The binder covers a helical surface of the Enterobacter toxin YdaT domain-containing protein, where a stretch rich in basic and amide side chains lies beside a largely acidic patch.

Target sequence: MKINLTLLRSALHEWSRGITQFTATQRITKAYFELGLTTPSELHQIEFLDGTVDHDAWRNNNQNIFHRWRKCQTAIQREKFEALSPAILHAMDPEIRAMVTAGNSIEFLTSRLLKEHADVVNAALLNAPLPDFERECDELDKALTDIRMAYRAKQQRHDH

Starting binder: MSIKEQLAEKLKEAIEMAKGVKTEGEKAELVKVAEEALALLQKYSTPKELIDELDNAIYVLAKNPLKKEDAEDIIEASNDILKFLSR

Here is the predicted structure of the unmutated complex.
Amino acid sequence: MKINLTLLRSALHEWSRGITQFTATQRITKAYFELGLTTPSELHQIEFLDGTVDHDAWRNNNQNIFHRWRKCQTAIQREKFEALSPAILHAMDPEIRAMVTAGNSIEFLTSRLLKEHADVVNAALLNAPLPDFERECDELDKALTDIRMAYRAKQQRHDH
Amino acid sequence: MSIKEQLAEKLKEAIEMAKGVKTEGEKAELVKVAEEALALLQKYSTPKELIDELDNAIYVLAKNPLKKEDAEDIIEASNDILKFLSR
Repeated sequence: MKINLTLLRSALHEWSRGITQFTATQRITKAYFELGLTTPSELHQIEFLDGTVDHDAWRNNNQNIFHRWRKCQTAIQREKFEALSPAILHAMDPEIRAMVTAGNSIEFLTSRLLKEHADVVNAALLNAPLPDFERECDELDKALTDIRMAYRAKQQRHDH
Repeated sequence: MSIKEQLAEKLKEAIEMAKGVKTEGEKAELVKVAEEALALLQKYSTPKELIDELDNAIYVLAKNPLKKEDAEDIIEASNDILKFLSR
């Protein structure tokens, strides 16, 4: 079954915010090798034999996952992100994986929108520093864009 | 000139250098200009994600032999920041 890349991108964003890109990159890289993935989304081994992290390799993998392939702006980026999706799903928390695998993008994206709306309201009510308030506003804008795009795609399918 | 204006000019400089970079010497100059932009970016009220994007792009470019995609990452990170500055 093909994975909804818009949903996967949104889920990856939210998941990585909660655990950091450092941890997310480690877990995705581990899953990549455990699943025996090879191409077109090549990742470097980032753990030494003693379990410590090779920071240069980590930086290269992080750059590819989060700052190239996740963007999905070119056909190559989409191809590589889609090829990495089994490792991303394997690395994710089970409840997020289940929502993405089920293809329930409206449910996931609506839940995210409600969360980001609450974050903006709380930042305002608690007099958060301006950069923190602007950051939450940016996340709300992203959430709205994602659900708008998902809704448009759903309408296109119905108009067959 | 304001920090916002200095940042925007430095990012535009980095973009033009990245489009033309062909040698390790030119890469070293690009890295220097991009690092100057990063320093200005950290003084400006900027989302952490944009800072991290530029920081990672510079690190990967500096640590590896010159590759076209690594220079293109500088262009993309710089454009993302310029878009933020224009809102």

Every structure and outcome here is computed, with nothing measured in a lab. Each trial alters the template, meaning the best design so far. Residues are the binder's unless marked as the target's.

## Trial 1: Pro47 and Ala57

Loop residue Pro47 grazes target Asp138, and Ala57 in helix 3 grazes target Gln63. Are P47Y and A57H likely to make the binder stickier?

No, it is predicted to be less sticky. No reliable binding arrangement emerges, and neither larger side chain can be blamed individually.

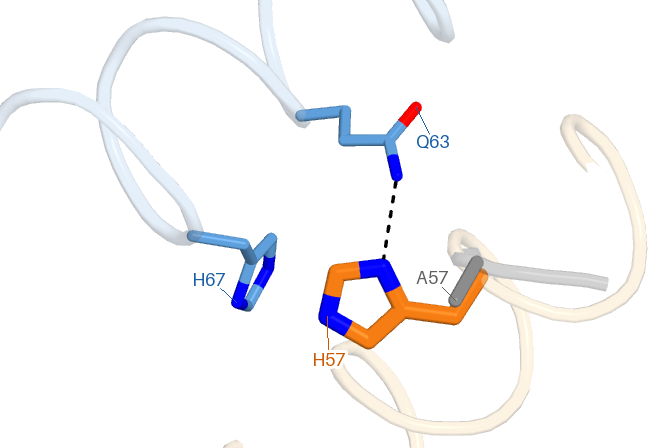
A57H near target Gln63 and His67, with the old side chain gray, the new one orange and target residues blue. Each close-up shows one of several predicted models, with close polar atoms joined by dashes; the description keeps to bonds found in a majority of the models.

## Trial 2: Glu53

Glu53 in helix 3 rests against target His67 and forms a salt bridge with target Lys71. Does E53T weaken or strengthen the grip?

It weakens the predicted grip, leaving the binder's placement uncertain. Short, neutral threonine probably cannot replace the charge pair.

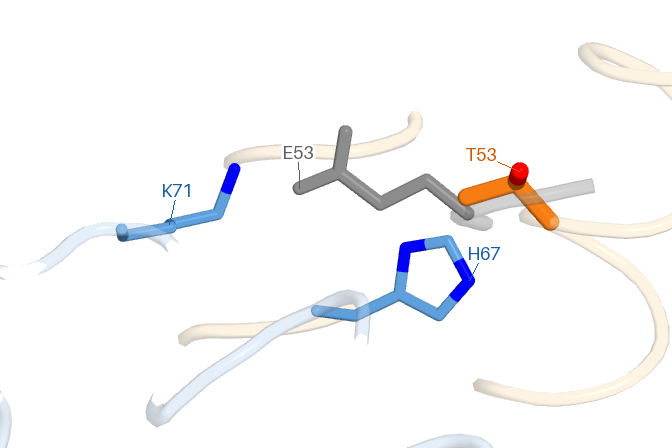
E53T beside target His67 and Lys71.

## Trial 3: Pro47 and Glu49

Pro47 brushes target Asp138, while Glu49 in helix 3 pairs with target Lys142 near the like-charged target Glu139. How would binding shift with P47I and E49Q?

It is expected to weaken. With no dependable model of the complex, the cause stays open.

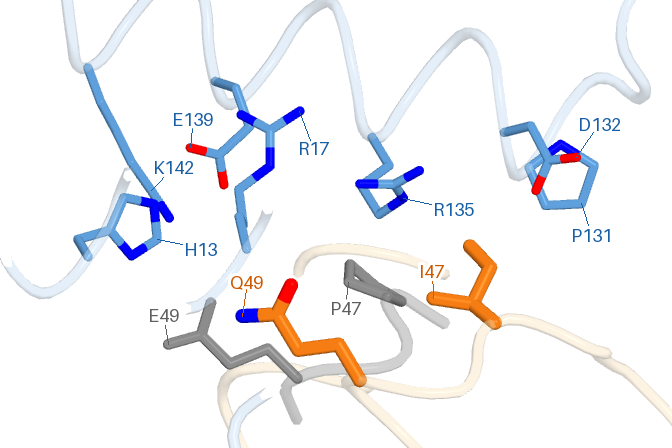
E49Q and P47I with target residues including Arg135, Glu139 and Lys142.

## Trial 4: Thr46 and Glu76

Loop residue Thr46 has no lasting target contact, and Glu76 in helix 4 lies against target Lys71, forming a salt bridge. Is the T46S, E76V variant predicted to bind better?

Yes, far better, and it becomes the template. Ser46 still has no steady partner, while Val76 keeps touching target Lys71. Elsewhere, Asn56 gains a hydrogen bond to the backbone of target Arg59, and Lys63 pairs with target Asp56. The lost charge may be dispensable because Glu53 and Asp80 already engage that lysine, though either change could drive the gain.

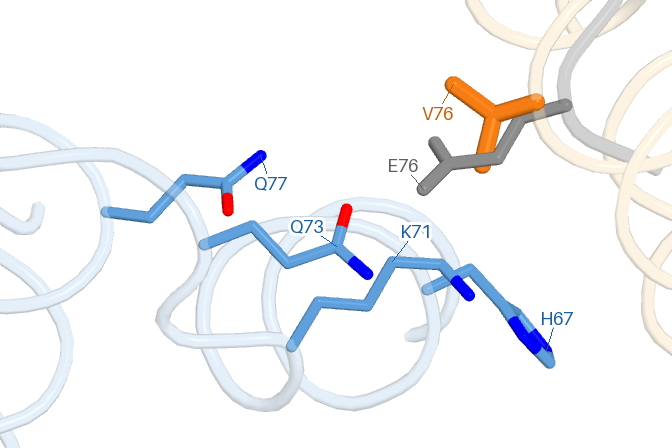
E76V with target His67, Lys71, Gln73 and Gln77.

## Trial 5: Thr23, Pro47 and Ser78

Thr23 in a loop and Ser78 in helix 4 lack steady target contacts, and Pro47 skims target Asp138. Are T23N, P47D and S78A likely to make the binder stickier?

Yes, it is predicted to be stickier, and all three join the template. The contacts do not explain why: Asn23 and Ala78 gain no partners, Asp47 puts negative charge near target Asp138, and Glu49 loses its bridge to target Lys142.

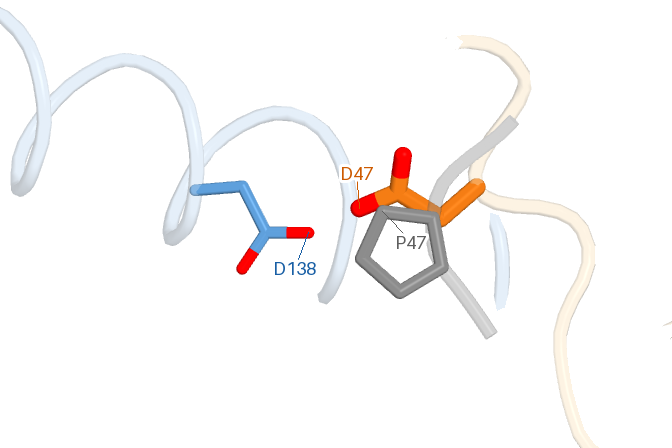
P47D beside target Asp138.

## Trial 6: Tyr59 and Asp70

Tyr59 in helix 3 nestles against target His55, Asp56 and Arg59, hydrogen bonding to that aspartate. Asp70 in helix 4 pairs with target Arg68. Do Y59T and D70W loosen or tighten the grip?

They loosen the predicted grip greatly, and no convincing complex forms. Losing the ring, the charge or both could be responsible.

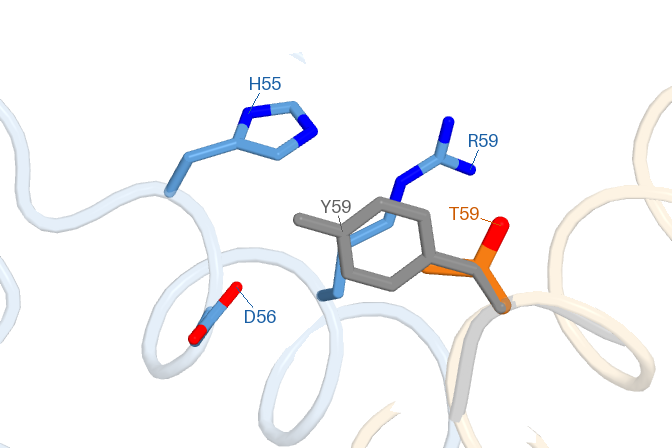
Y59T laid onto the template's pose, with target His55, Asp56 and Arg59.

## Trial 7: Ser46, Ala57 and Phe84

Ser46, Ala57 and helix 4's Phe84 lightly touch target Pro131, Gln63 and Asp138, respectively. How would binding shift with S46F, A57Q and F84V?

It is expected to stay about the same, so the template stands. Phe46 grazes target Asp132, Gln57 leans on target Gln63, and Asn56 meets target His67. Val84 loses contact and Val76 leaves target Lys71, so gains and losses may cancel.

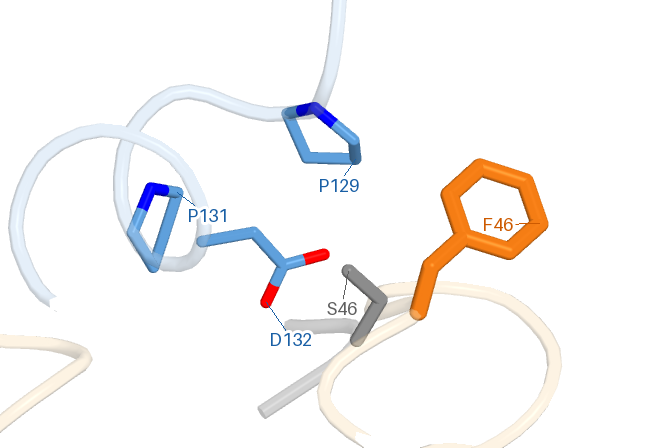
S46F near target Pro129, Pro131 and Asp132.

## Trial 8: Asp70 and Asp80

These helix 4 acids form salt bridges with target Arg68 and Lys71, respectively. Is the D70A, D80S variant predicted to be the better binder?

No, far worse. Ala70 scarcely reaches target Arg68, Ser80 has no steady partner, and Tyr59 slips off target His55. Removing two charge pairs is the likely cost.

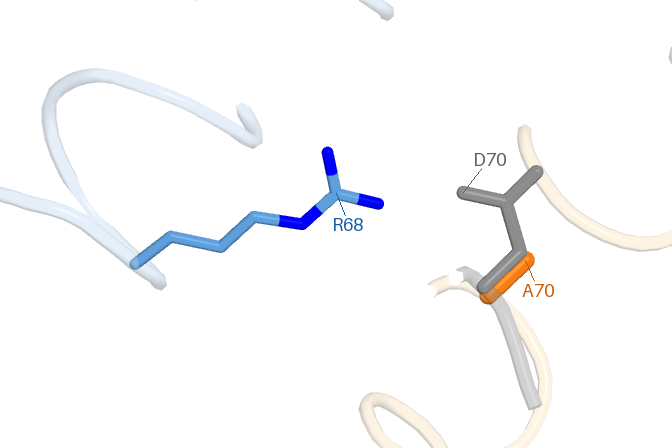
D70A beside target Arg68.

## Trial 9: Asp73 and Val76

In helix 4, Asp73 hydrogen bonds to target Gln63 and pairs with target Arg68, while Val76 rests on target Lys71. Are D73E and V76D likely to add stickiness?

No, the binder is predicted to be much less sticky, with no trustworthy placement. Glutamate may be too long for Asp73's role, or aspartate may suit the helix and its packing poorly at 76.

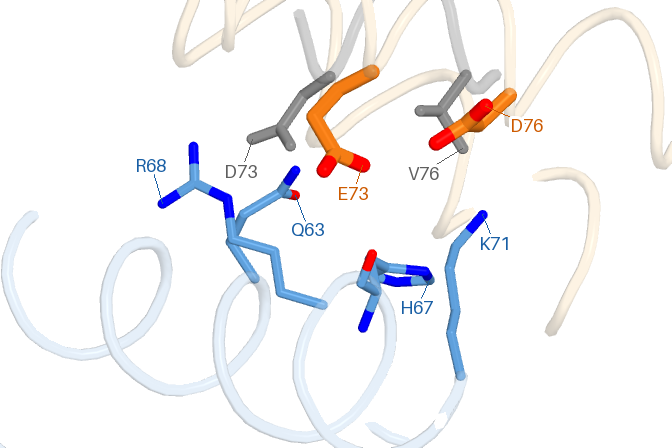
D73E and V76D with target Gln63, His67, Arg68 and Lys71.

## Trial 10: Asp47, Glu69 and Asp70

Asp47 sits near target Asp138, while helix 4's Glu69 and Asp70 both pair with target Arg68. Do D47E, E69D and D70K weaken or strengthen the grip?

They weaken the modelled grip sharply. Glu47 and Asp69 keep their predecessors' contacts, but Lys70 sets a positive charge beside target Arg68, making that reversal the main suspect.

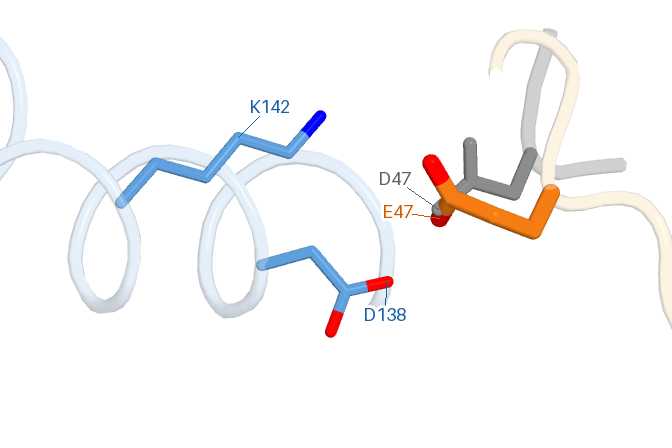
D47E near target Asp138 and Lys142.

## Trial 11: Glu53 again

Glu53 still touches target His67 and pairs with target Lys71. How would binding shift with E53Q?

It is predicted to weaken. Gln53 keeps the histidine contact but loses the salt bridge. Since glutamine is nearly glutamate's size, charge appears to matter here, consistent with E53T.

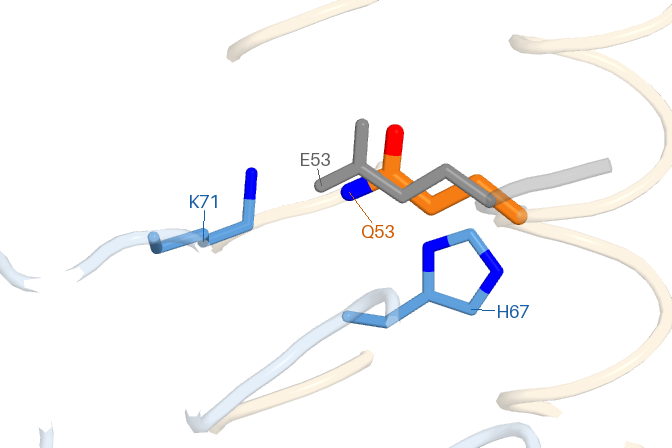
E53Q beside target His67 and Lys71.

## Trial 12: Val60

Val60 in helix 3 fits against target Arg59 and Gln63. Is V60L predicted to bind better?

No, far worse. Leu60 keeps both contacts and adds target Asn60, while Asn56 and Lys63 settle against target Arg59 and Asp56, respectively. However, Tyr59 leaves target His55, and Asn64 loses its hydrogen bond to target Asn60. The extra bulk probably displaces its neighbours.

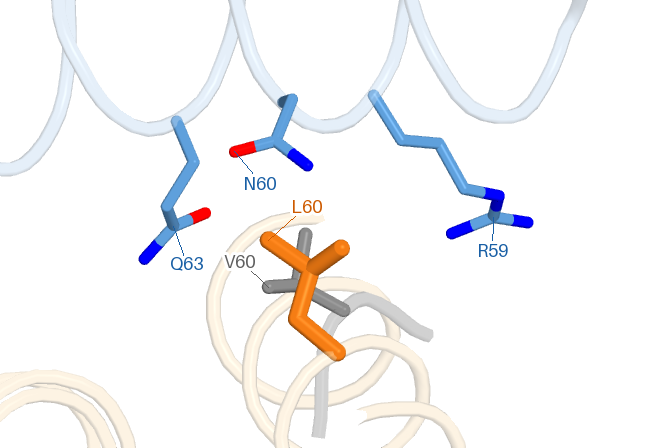
V60L with target Arg59, Asn60 and Gln63.

## Trial 13: Tyr59, Glu69 and Asp70

Tyr59 covers target His55, Asp56 and Arg59, and the two binder acids hold target Arg68. Are Y59E, E69W and D70Y likely to make the binder stickier?

No, it is computed to be far less sticky, without a credible docking position. Arginine pairing is presumably lost, and Glu59 may repel target Asp56.

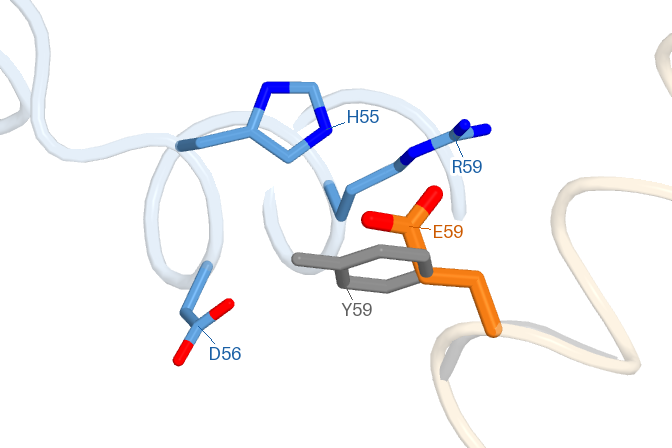
Y59E laid onto the template's pose, with target His55, Asp56 and Arg59.

## Trial 14: Asp55, Asn64 and Phe84

Asp55 in helix 3 pairs with target Arg59, loop residue Asn64 hydrogen bonds to target Asn60, and Phe84 brushes target Asp138. Do D55E, N64K and F84N tighten or loosen the grip?

They loosen the predicted grip severely. The complex is too uncertain to show which change matters.

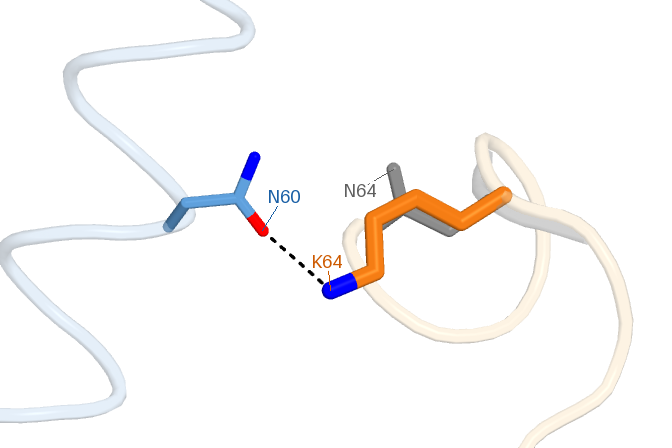
N64K beside target Asn60.

## Trial 15: Asp47

Asp47 lies close to the like-charged target Asp138. How would binding shift with D47Y?

It is expected to strengthen, and the change enters the template. Tyr47 lies against target Arg135 and Asp138, hydrogen bonding to the latter. Ser46 gains a hydrogen bond to target Arg135, and Phe84 meets target Glu134. Trading repulsion for packing and a hydrogen bond probably helps. The loss in trial 1 may therefore reflect A57H or the different template.

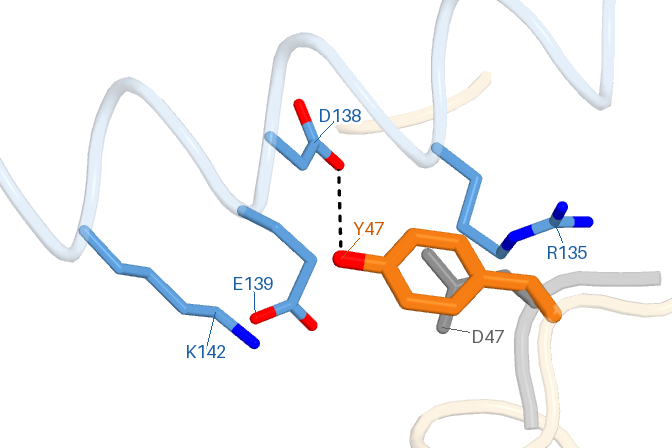
D47Y with target Arg135, Asp138, Glu139 and Lys142.

## Trial 16: Ser46, Tyr47 and Phe84

Ser46 hydrogen bonds to target Asp132 and Arg135, Tyr47 holds target Arg135 and Asp138, and Phe84 covers target Pro131, Glu134 and Arg135. Is the S46T, Y47A, F84I variant predicted to bind better?

No, far worse. Thr46 and the Ala47 backbone hydrogen bond to target Asp132, and Ile84 retains target Pro131 and Glu134. All three let go of target Arg135, and Arg87 loses its bridge to target Asp141, which together plausibly explain the drop.

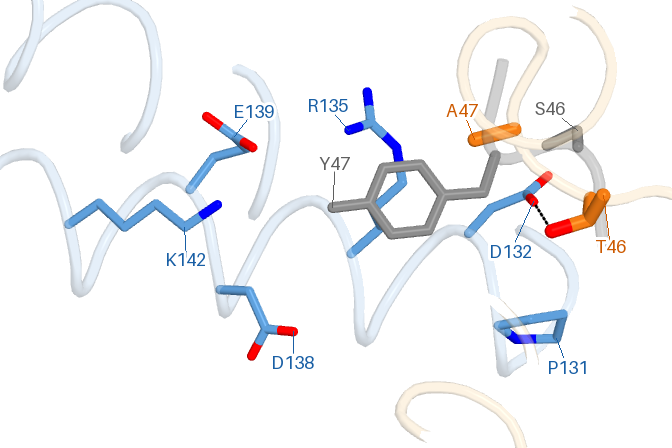
Y47A and S46T with target residues including Pro131, Asp132, Arg135 and Asp138.

## Trial 17: Asn56 and Tyr59

In helix 3, Asn56 hydrogen bonds to target Arg59 and Gln63, and Tyr59 to target Asp56. Do N56H and Y59F weaken or strengthen the grip?

They weaken the predicted grip greatly, leaving no reliable placement. Phenylalanine lacks tyrosine's hydroxyl, and histidine may not reproduce asparagine's bonds, so either could contribute.

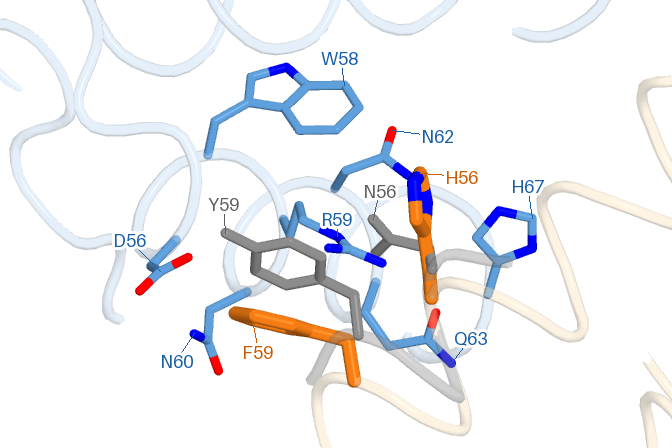
N56H and Y59F with target residues including Asp56, Arg59 and Gln63.

## What the target wants

The best design comes from trial 15 and is predicted to bind far better than the start. It carries T23N, T46S, P47Y, E76V and S78A.

Final binder: MSIKEQLAEKLKEAIEMAKGVKNEGEKAELVKVAEEALALLQKYSSYKELIDELDNAIYVLAKNPLKKEDAEDIIVAANDILKFLSR

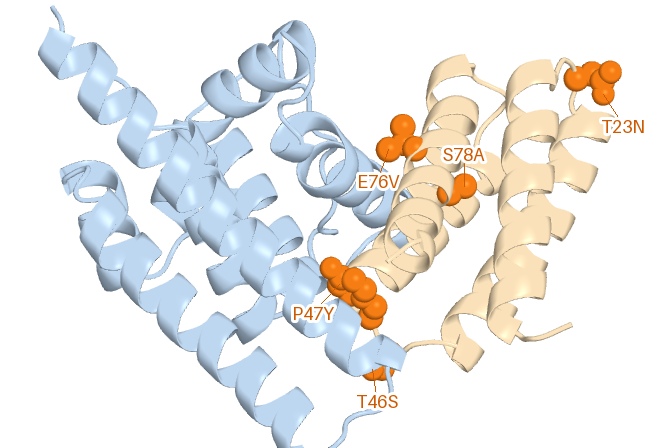
The final complex, with the target pale blue, the binder pale orange and side chains that differ from the start as orange spheres.

The predictions favor acids facing the target's basic stretch: Glu53 and Asp80 for target Lys71, Glu69, Asp70 and Asp73 for target Arg68, and Asp55 for target Arg59. Only Glu53 is tested alone, though every variant lacking Asp70 fares far worse. Position 76 can be nonpolar.

They also favor a compact Val60, with Asn56, Tyr59 and Asn64 supplying hydrogen bonds nearby. Around target Arg135 and Asp138, they prefer a small, polar Ser46 and aromatic Tyr47 and Phe84, with the clearest evidence for Tyr47.

They argue against neutralizing Glu53, placing positive charge beside target Arg68, enlarging Val60 or stripping away the interface's aromatic rings.